Substitutions in a nanobody designed against an Hsp20/alpha crystallin family protein

The target was an Hsp20/alpha crystallin family protein from unclassified Halobacteriales.

Target sequence: MTDGGAEAVDVHEYDDEIRVVADVPGTSRDRIDVRCDGRAVAIRADRDGPPFVARVDLPAYVDDGSGELQFNNGVLEVTFDRDTDPANIGFH

Starting nanobody, numbered sequentially along the chain: EVQLQASGGGLVQPGGSLRLSCAASGITVGGYIMSWYRQAPGKQREVVATITKRGSTTYQDSVEGRFTISRDMAKNTVYLQMNSLKPEDTAVYFCNAFSFESEEGEYWGQGTQVTVSS

The predicted pose of the binder on its target:
């Protein structure tokens, strides 16, 4: 799998949540798109110069509508609730 | 061929309402993360509202409580209901479909103009 970029994304796993952290300088919160399908997260931010683009697989399933986004000093933090609903948990 | 046909824009007075439609062909809207974006003159494009594959919705802070994204699976169409419109909502509105599983990944519709002017 080719992740398509050199952008660094850290993923932190906790009992009840998954936290995705990225350094995204040169943009504003309204230009940051975070998309999640429950197993993966895509981050895109338009900015002066090259856009920030990153995709990361999550270590656990999350509720794809639960993302809480914080953006301070060029650091993006998105926190998702872990999804324990059996209908959403794959056996892959 | 995937097409996302956005329509429903127009000129309205402040406080008015519009409903945008995004009719999809070549994809099934339920298999994609569907979003509305907007771009005002001289500004970069920004995300306004998103509906996930599971049907969860998220909104830009400035439109939350006024705009509602929804979809009709039988009509393969995504909507943006815009209430209490303000001059700062003036922009071209675009629909977008995104999937982690699709080789293309992302599709854009052409825009529909929304103008809020007194």
């Amino acid at each position: 799998m080719t992740d398509g970029g050199a952008e660094a994304v850290d993923v932190h796993e906790y009992d009840d949540e998954i936290r995705v952290v990225a350094d995204v300088p040169g943009t504003s919160r309204d230009r940051i798109d975070v998309r999640c399908d429950g197993r993966a997260v895509a981050i895109r931010a338009d900015r002066d110069g090259p856009p920030f683009v990153a995709r990361v697989d999550l270590p656990a399933y999350v509720d794809d509508g639960s993302g809480e986004l914080q953006f301070n000093n060029g650091v993006l933090e998105v926190t998702f609730d872990r999804d324990t609903d059996p209908a959403n948990i794959g056996f892959h | 061929e995937v097409q996302l046909q956005a329509s429903g824009g127009g000129l309205v007075q402040p406080g008015g309402s519009l409903r945008l439609s995004c009719a999809a062909s070549g994809i099934t809207v339920g298999g994609y993360i569907m979003s509305w974006y907007r771009q005002a003159p001289g500004k970069q494009r920004e995300v306004v509202a998103t509906i996930t594959k599971r049907g969860s919705t998220t909104y830009q802070d400035s439109v939350e409580g006024r705009f509602t994204i929804s979809r009709d699976m039988a009509k393969n169409t995504v909507y943006l209901q815009m209430n209490s419109l303000k001059p700062e909502d003036t922009a071209v509105y675009f629909c977008n479909a995104f999937s982690f599983e699709s080789e293309e990944g992302e599709y854009w519709g052409q825009g529909t103009q929304v103008t809020v002017s007194s």

All structures and effects described here were computed, not measured experimentally.

The first step combined p.Phe98Tyr and p.Phe100Tyr in CDR3. Phe98 had rested against target Arg35, Ala42 and Arg55, while Phe100 covered Arg35 to Asp37 and Ala40 to Ala42. The calculation strongly disfavored the pair and gave no reliable complex. An added hydroxyl may have been hard to accommodate against this partly nonpolar strand surface.

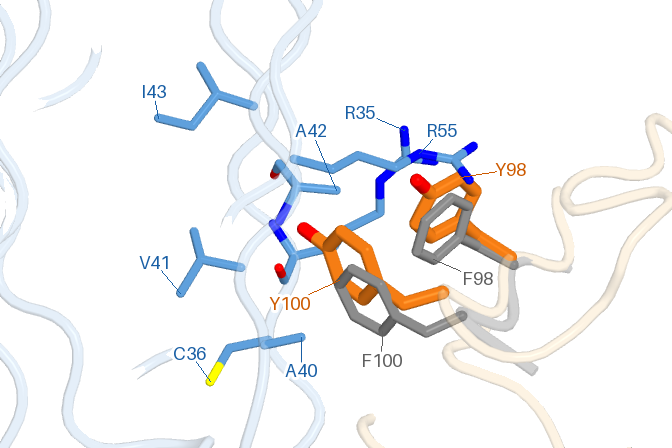
Substitutions p.Phe98Tyr and p.Phe100Tyr overlaid on the earlier pose, with old side chains gray, new ones orange and target residues, including Arg35, Ala42 and Arg55, blue. The close-ups each come from a single predicted structure, whose polar contacts are dashed; some don't hold up in repeat predictions, and the text doesn't count them.

Step 2 returned to the starting design and changed the ring over target Cys36 and Ala40 to Ala42 with p.Phe100Leu. The calculation was indifferent. Leucine kept most contacts, exchanging target Arg35 for Arg55, to which its backbone hydrogen-bonded. An aliphatic group apparently sufficed here, but it was not adopted.

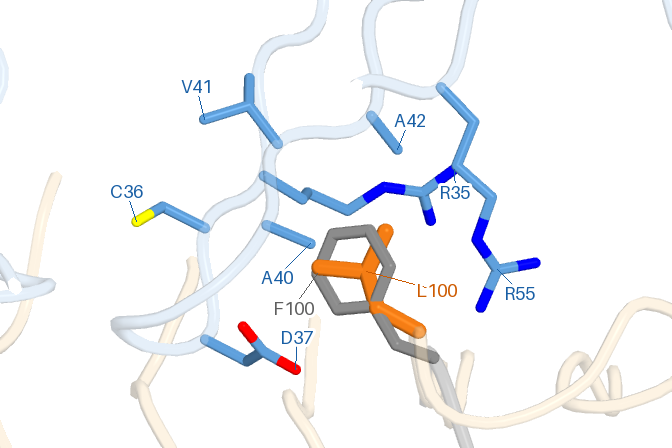
Substitution p.Phe100Leu beside target Cys36, Ala40, Ala42 and Arg55.

Step 3 paired p.Arg54Ser in CDR2 with p.Glu106Tyr in CDR3. Arg54 had touched target Asp64 and Asn88 and formed a salt bridge with Asp83; Glu106 had formed one with target Arg35. The pair was favored by the calculation and became the current lead. Ser54 hydrogen-bonded to target Asp64, Tyr106 lay against target Arg35 and Arg44, and binder Ser35 and the Ile33 backbone gained hydrogen bonds to target Arg35. Aromatic rings sit well against arginines, which may have helped, although neither substitution was tested alone.

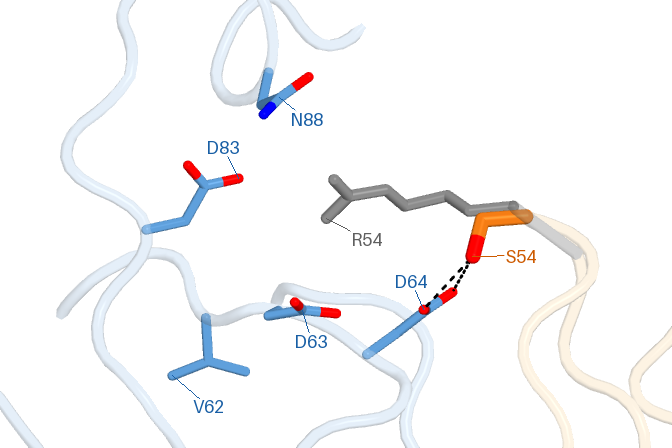
Substitution p.Arg54Ser near target Asp64, Asp83 and Asn88.

In step 4, p.Ser99Met altered a CDR3 residue with no persistent target contact. It was strongly disfavored, and the complex could not be modelled with confidence. The contacts offered no explanation.

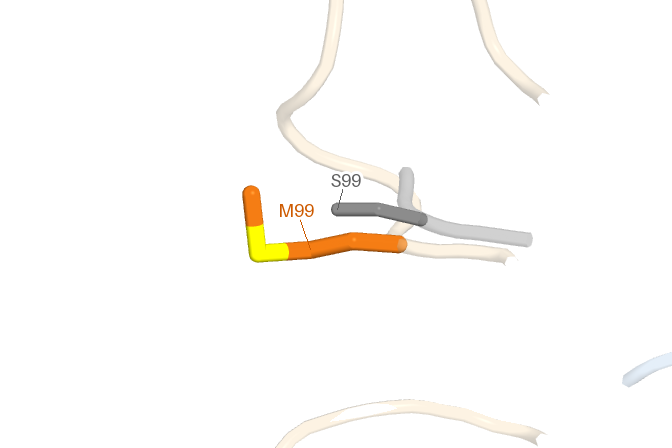
Substitution p.Ser99Met, with no target residue close enough to draw.

Step 5 introduced p.Val29Ser at a CDR1 position that also lacked steady target contact. The calculation favored it, and it joined the current lead. Serine made no lasting contact either, so any effect was presumably indirect, perhaps through loop shape.

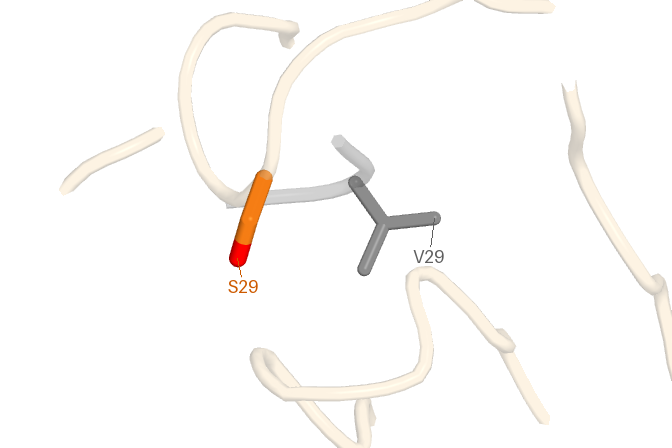
Substitution p.Val29Ser, with the old binder overlaid on the new pose and no target residue within drawing range.

Step 6 made p.Asn96Gln and p.Tyr106Val in CDR3. Asn96 had hydrogen-bonded to target Arg35, and Tyr106 had leaned on Arg35 and Arg44. This variant was heavily disfavored. No dependable pose emerged, possibly because lengthening the amide and removing the ring disturbed the fit around target Arg35.

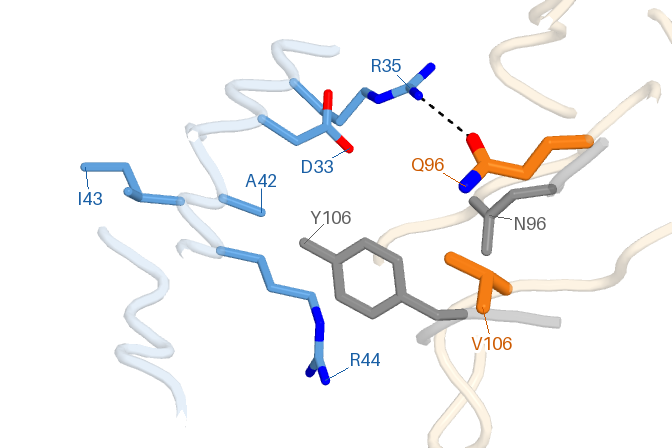
Substitutions p.Asn96Gln and p.Tyr106Val near target Arg35 and Arg44.

Step 7 applied p.Phe98Tyr alone to the ring touching target Arg35, Ala42 and Arg55. It was neither favored nor disfavored, and was not kept. Tyrosine retained target Arg35 and Ala42, while binder Phe100 took up contact with target Arg55. This tolerance cast suspicion on p.Phe100Tyr in step 1, although the backgrounds differed.

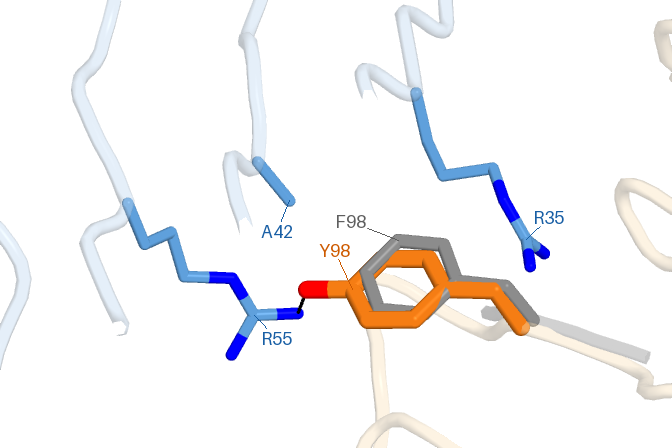
Substitution p.Phe98Tyr beside target Arg35, Ala42 and Arg55.

In step 8, p.Ser102Thr and p.Gly105Glu changed CDR3 residues that had only grazed target Arg55. The calculation disfavored them. Neither new residue held a target contact. Binder Glu104 gained a salt bridge to target Arg55, but the Phe100 backbone lost the hydrogen bond it had by then formed with that residue, suggesting an unhelpful shift of the loop.

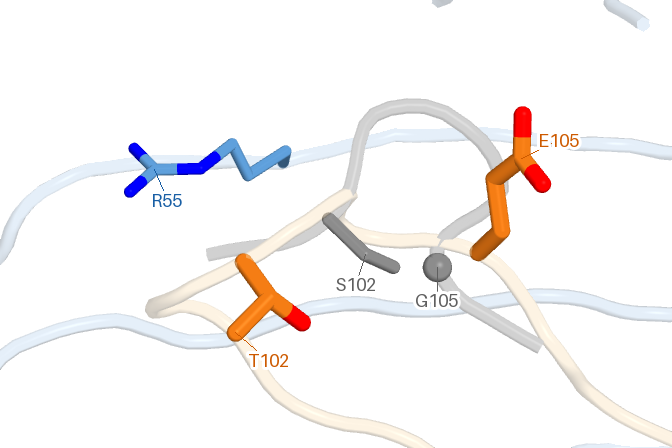
Substitutions p.Ser102Thr and p.Gly105Glu near target Arg55.

Step 9, p.Glu104Arg, reversed the charge of a CDR3 residue in marginal contact with target Arg55. The calculation showed no preference, and the current lead stood. Arginine remained just as peripheral, which probably explained why its charge mattered little.

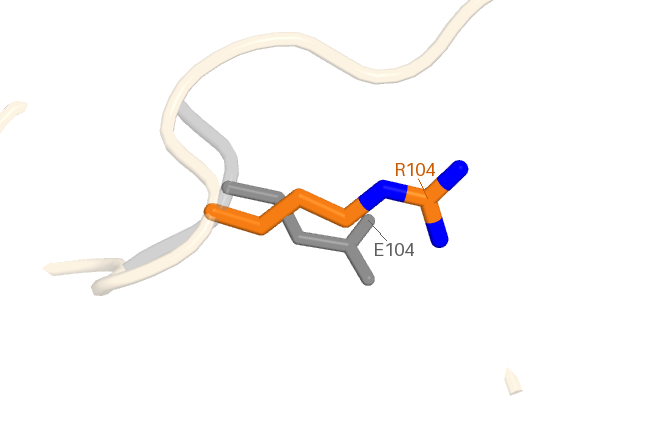
Substitution p.Glu104Arg, with no target residue near enough to show.

Step 10 combined p.Ser54Arg with p.Ser102Gly. Ser54 had hydrogen-bonded to target Asp64 through side chain and backbone, and Ser102 had brushed target Arg55. The result was neutral and was not carried forward. Arg54 formed salt bridges with target Asp64 and Asp83, while Gly102 had no steady contact and binder Phe100 lost its backbone bond to target Arg55. The acidic site seemed to accept either serine or arginine.

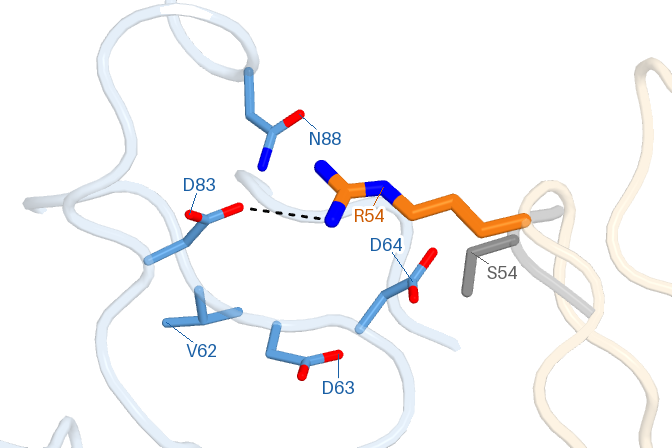
Substitution p.Ser54Arg near target Asp63, Asp64 and Asp83.

Step 11 made p.Lys53Gln and p.Ser54Thr in CDR2, where Lys53 had lightly touched target Asp37 and Asp64, and Ser54 had bonded to Asp64. These were disfavored by the calculation. Gln53 only skimmed target Asp37. Thr54 kept the side-chain bond to target Asp64 but not the backbone one, and binder Ser56 gained a bond there. Losing a positive charge near aspartates may have contributed, as may threonine's branching.

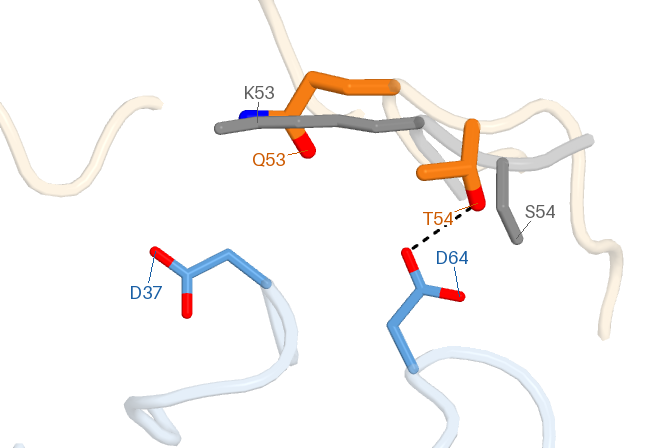
Substitutions p.Lys53Gln and p.Ser54Thr near target Asp37 and Asp64.

In step 12, p.Ser54Arg and p.Tyr106Glu restored the starting residues, replacing the serine at target Asp64 and the ring against target Arg35 and Arg44. The calculation strongly disfavored the reversal. Arg54 formed salt bridges with target Asp63 and Asp83, and Glu106 with target Arg35 and Arg44, yet binder Ile33 and Ser35 lost their hydrogen bonds to target Arg35. Since Arg54 had been tolerated in step 10, losing the tyrosine was the likelier cause.

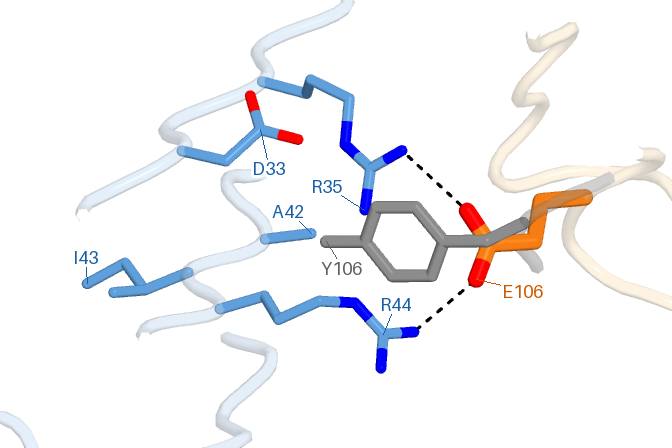
Substitution p.Tyr106Glu beside target Arg35 and Arg44.

Step 13 joined p.Thr52Ile in CDR2 to p.Phe100Ile. Thr52 had hydrogen-bonded to target Asp64, and Phe100 had covered the patch around target Cys36 and Ala42. The variant was sharply disfavored, with no credible pose. Isoleucine's branched shape may have fitted poorly at either site.

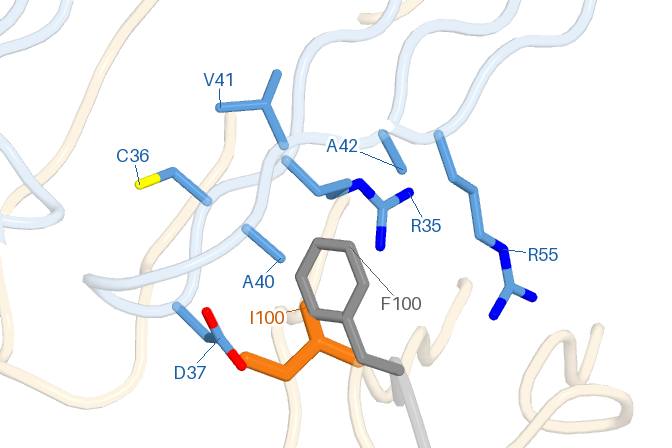
Substitution p.Phe100Ile overlaid on the earlier pose, near target Cys36, Ala40 and Ala42.

Step 14 introduced p.Ser35Tyr in CDR1 and p.Glu103Leu in CDR3. Binder Ser35 had hydrogen-bonded to target Arg35, whereas Glu103 had scarcely reached target Arg55. Again the calculation strongly disfavored the change. The binder could not be placed reliably, perhaps because tyrosine crowded the space occupied by target Arg35.

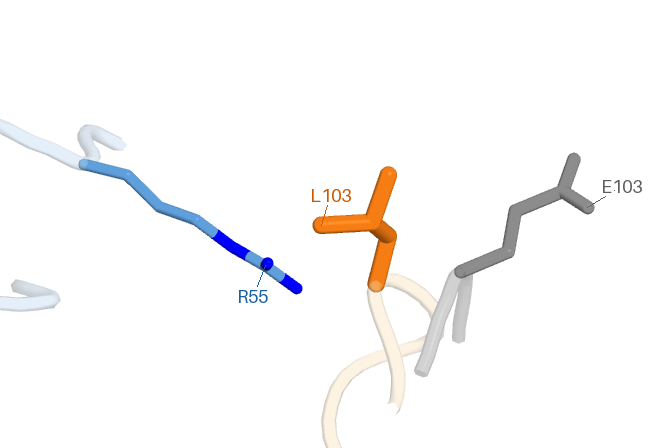
Substitution p.Glu103Leu overlaid on the earlier pose, near target Arg55.

In step 15, p.Ile33Asp accompanied p.Glu103Trp. CDR1 Ile33 had lain along target Arg35, Cys36 and Asp37, its backbone bonded to Arg35, while Glu103 was at the fringe of target Arg55. Strongly disfavored, this variant also yielded no trustworthy complex. Aspartate would remove nonpolar contact and bring negative charge near target Asp37, though the bulky tryptophan could also have been responsible.

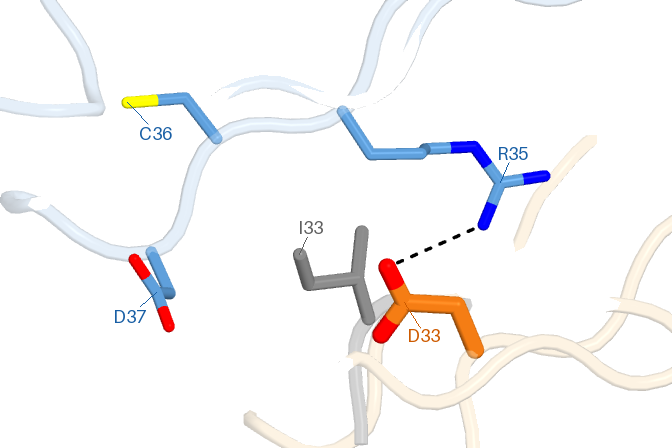
Substitution p.Ile33Asp beside target Arg35, Cys36 and Asp37.

Step 16 combined p.Phe100Leu, at the target Cys36 and Ala42 patch, with p.Ser102Gly, at the edge of target Arg55. The calculation disfavored this by a wide margin and left the pose uncertain. Both had appeared in neutral variants, so a smaller anchor and a more flexible loop may have been too much together.

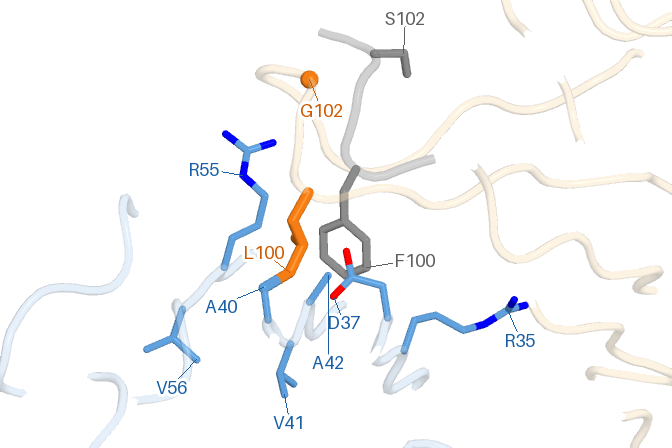
Substitutions p.Phe100Leu and p.Ser102Gly near target Ala40, Ala42 and Arg55.

Step 17 paired p.Phe100Leu with p.Ser54Thr, changing the same anchor and the serine bonded to target Asp64. It too was strongly disfavored, and no convincing complex formed. Leucine's tolerance in step 2 may not have extended to the current lead, although Thr54 had also appeared in a disfavored variant.

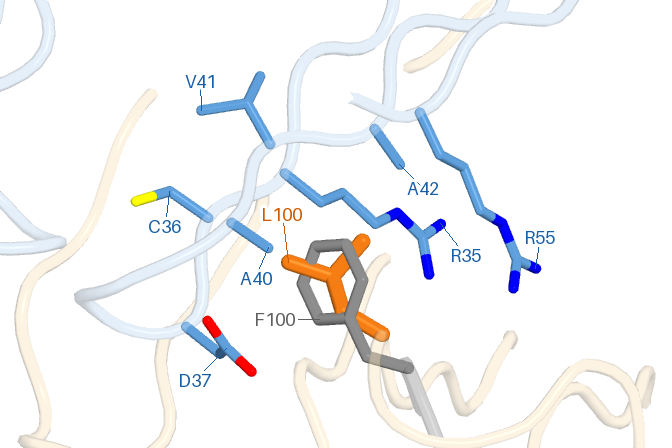
Substitution p.Phe100Leu beside target Cys36, Ala40 and Ala42.

Step 18 made p.Thr52Met and p.Ser99Met. Thr52 had touched and hydrogen-bonded to target Asp64, and Ser99 had by then come into faint contact with target Arg55. The calculation strongly favored the pair, which entered the current lead. Met52 reached both target Arg35 and Asp64, while Met99 stayed peripheral. Binder Ser56 bonded to target Asp64, and the backbones of binder Asn96 and Glu103 bonded to target Arg35 and Arg55, respectively; Phe100 lost contact with target Arg35. Methionine's long, unbranched chain may have filled space that isoleucine could not. However, p.Thr52Met was never tested alone, and p.Ser99Met had been strongly disfavored in an earlier background, so credit could not be assigned.

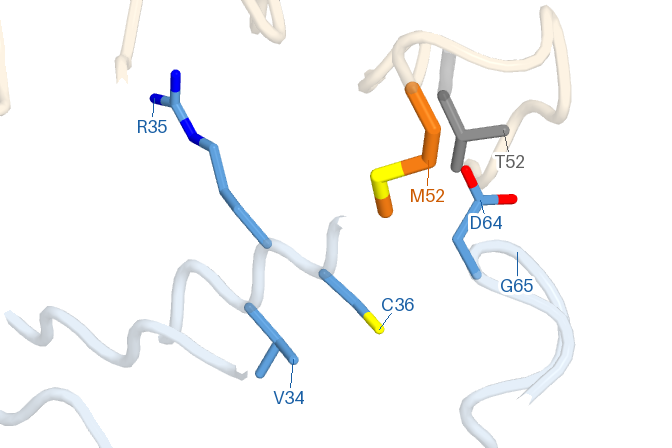
Substitution p.Thr52Met near target Arg35 and Asp64.

In step 19, p.Ser54Tyr and p.Ser102Tyr replaced serines that hydrogen-bonded to target Asp64 and, through the backbone, to target Arg55, respectively. The pair was strongly disfavored by the calculation. Tyr102 preserved its backbone bond, but Tyr54 only grazed target Asp37 and Asp64. A large neutral ring probably suited this acidic site less well than serine or arginine.

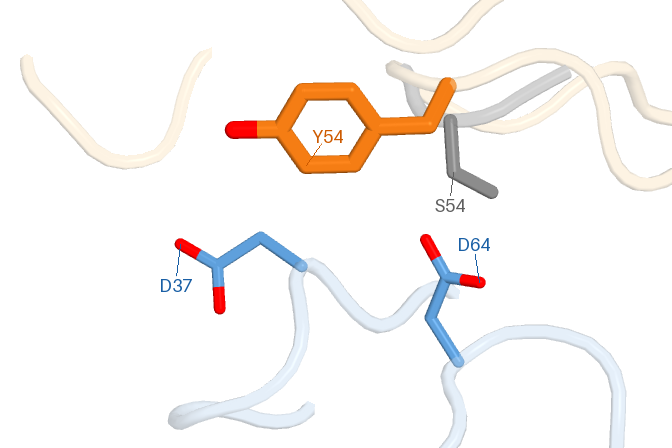
Substitution p.Ser54Tyr near target Asp37 and Asp64.

The best design was that of step 18, carrying p.Val29Ser, p.Thr52Met, p.Arg54Ser, p.Ser99Met and p.Glu106Tyr. It was strongly favored over the start and had a confidently predicted interface.

Final nanobody sequence: EVQLQASGGGLVQPGGSLRLSCAASGITSGGYIMSWYRQAPGKQREVVATIMKSGSTTYQDSVEGRFTISRDMAKNTVYLQMNSLKPEDTAVYFCNAFMFESEEGYYWGQGTQVTVSS

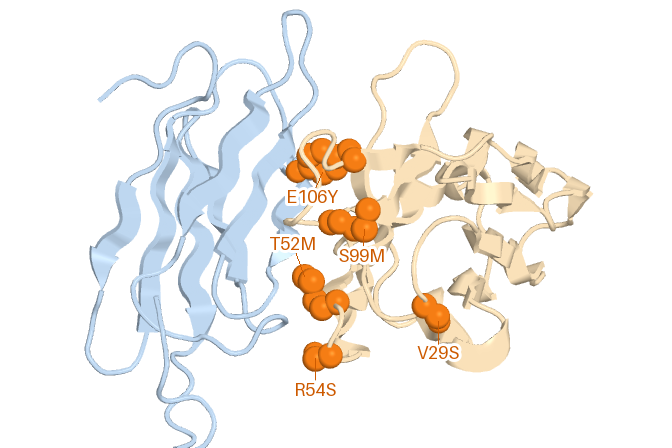
The final complex, with the target pale blue, the binder pale orange and side chains differing from the start as orange spheres.

Overall, the predictions favored a binder that enclosed target Arg35, with nonpolar or aromatic side chains at Ile33, Met52, Phe98 and Tyr106 and small hydrogen-bonding ones at Ser35 and Asn96. They preferred phenylalanine at binder position 100, over target Cys36 and Ala40 to Ala42, and accepted tyrosine at 98. Target Asp64 was served by the hydroxyls of binder Ser54 and Ser56, with arginine tolerated at 54, and target Arg55 by the CDR3 backbone. Framework Tyr37 and Val47 contacted target Asp33 but were never varied.

The predictions argued against trading the ring at binder position 106 for salt bridges. Variants with bulk at binder position 35, aspartate at 33, threonine or tyrosine at 54, or replacement of Phe100 alongside another change were also disfavored, although all came from paired substitutions, leaving each individual effect uncertain.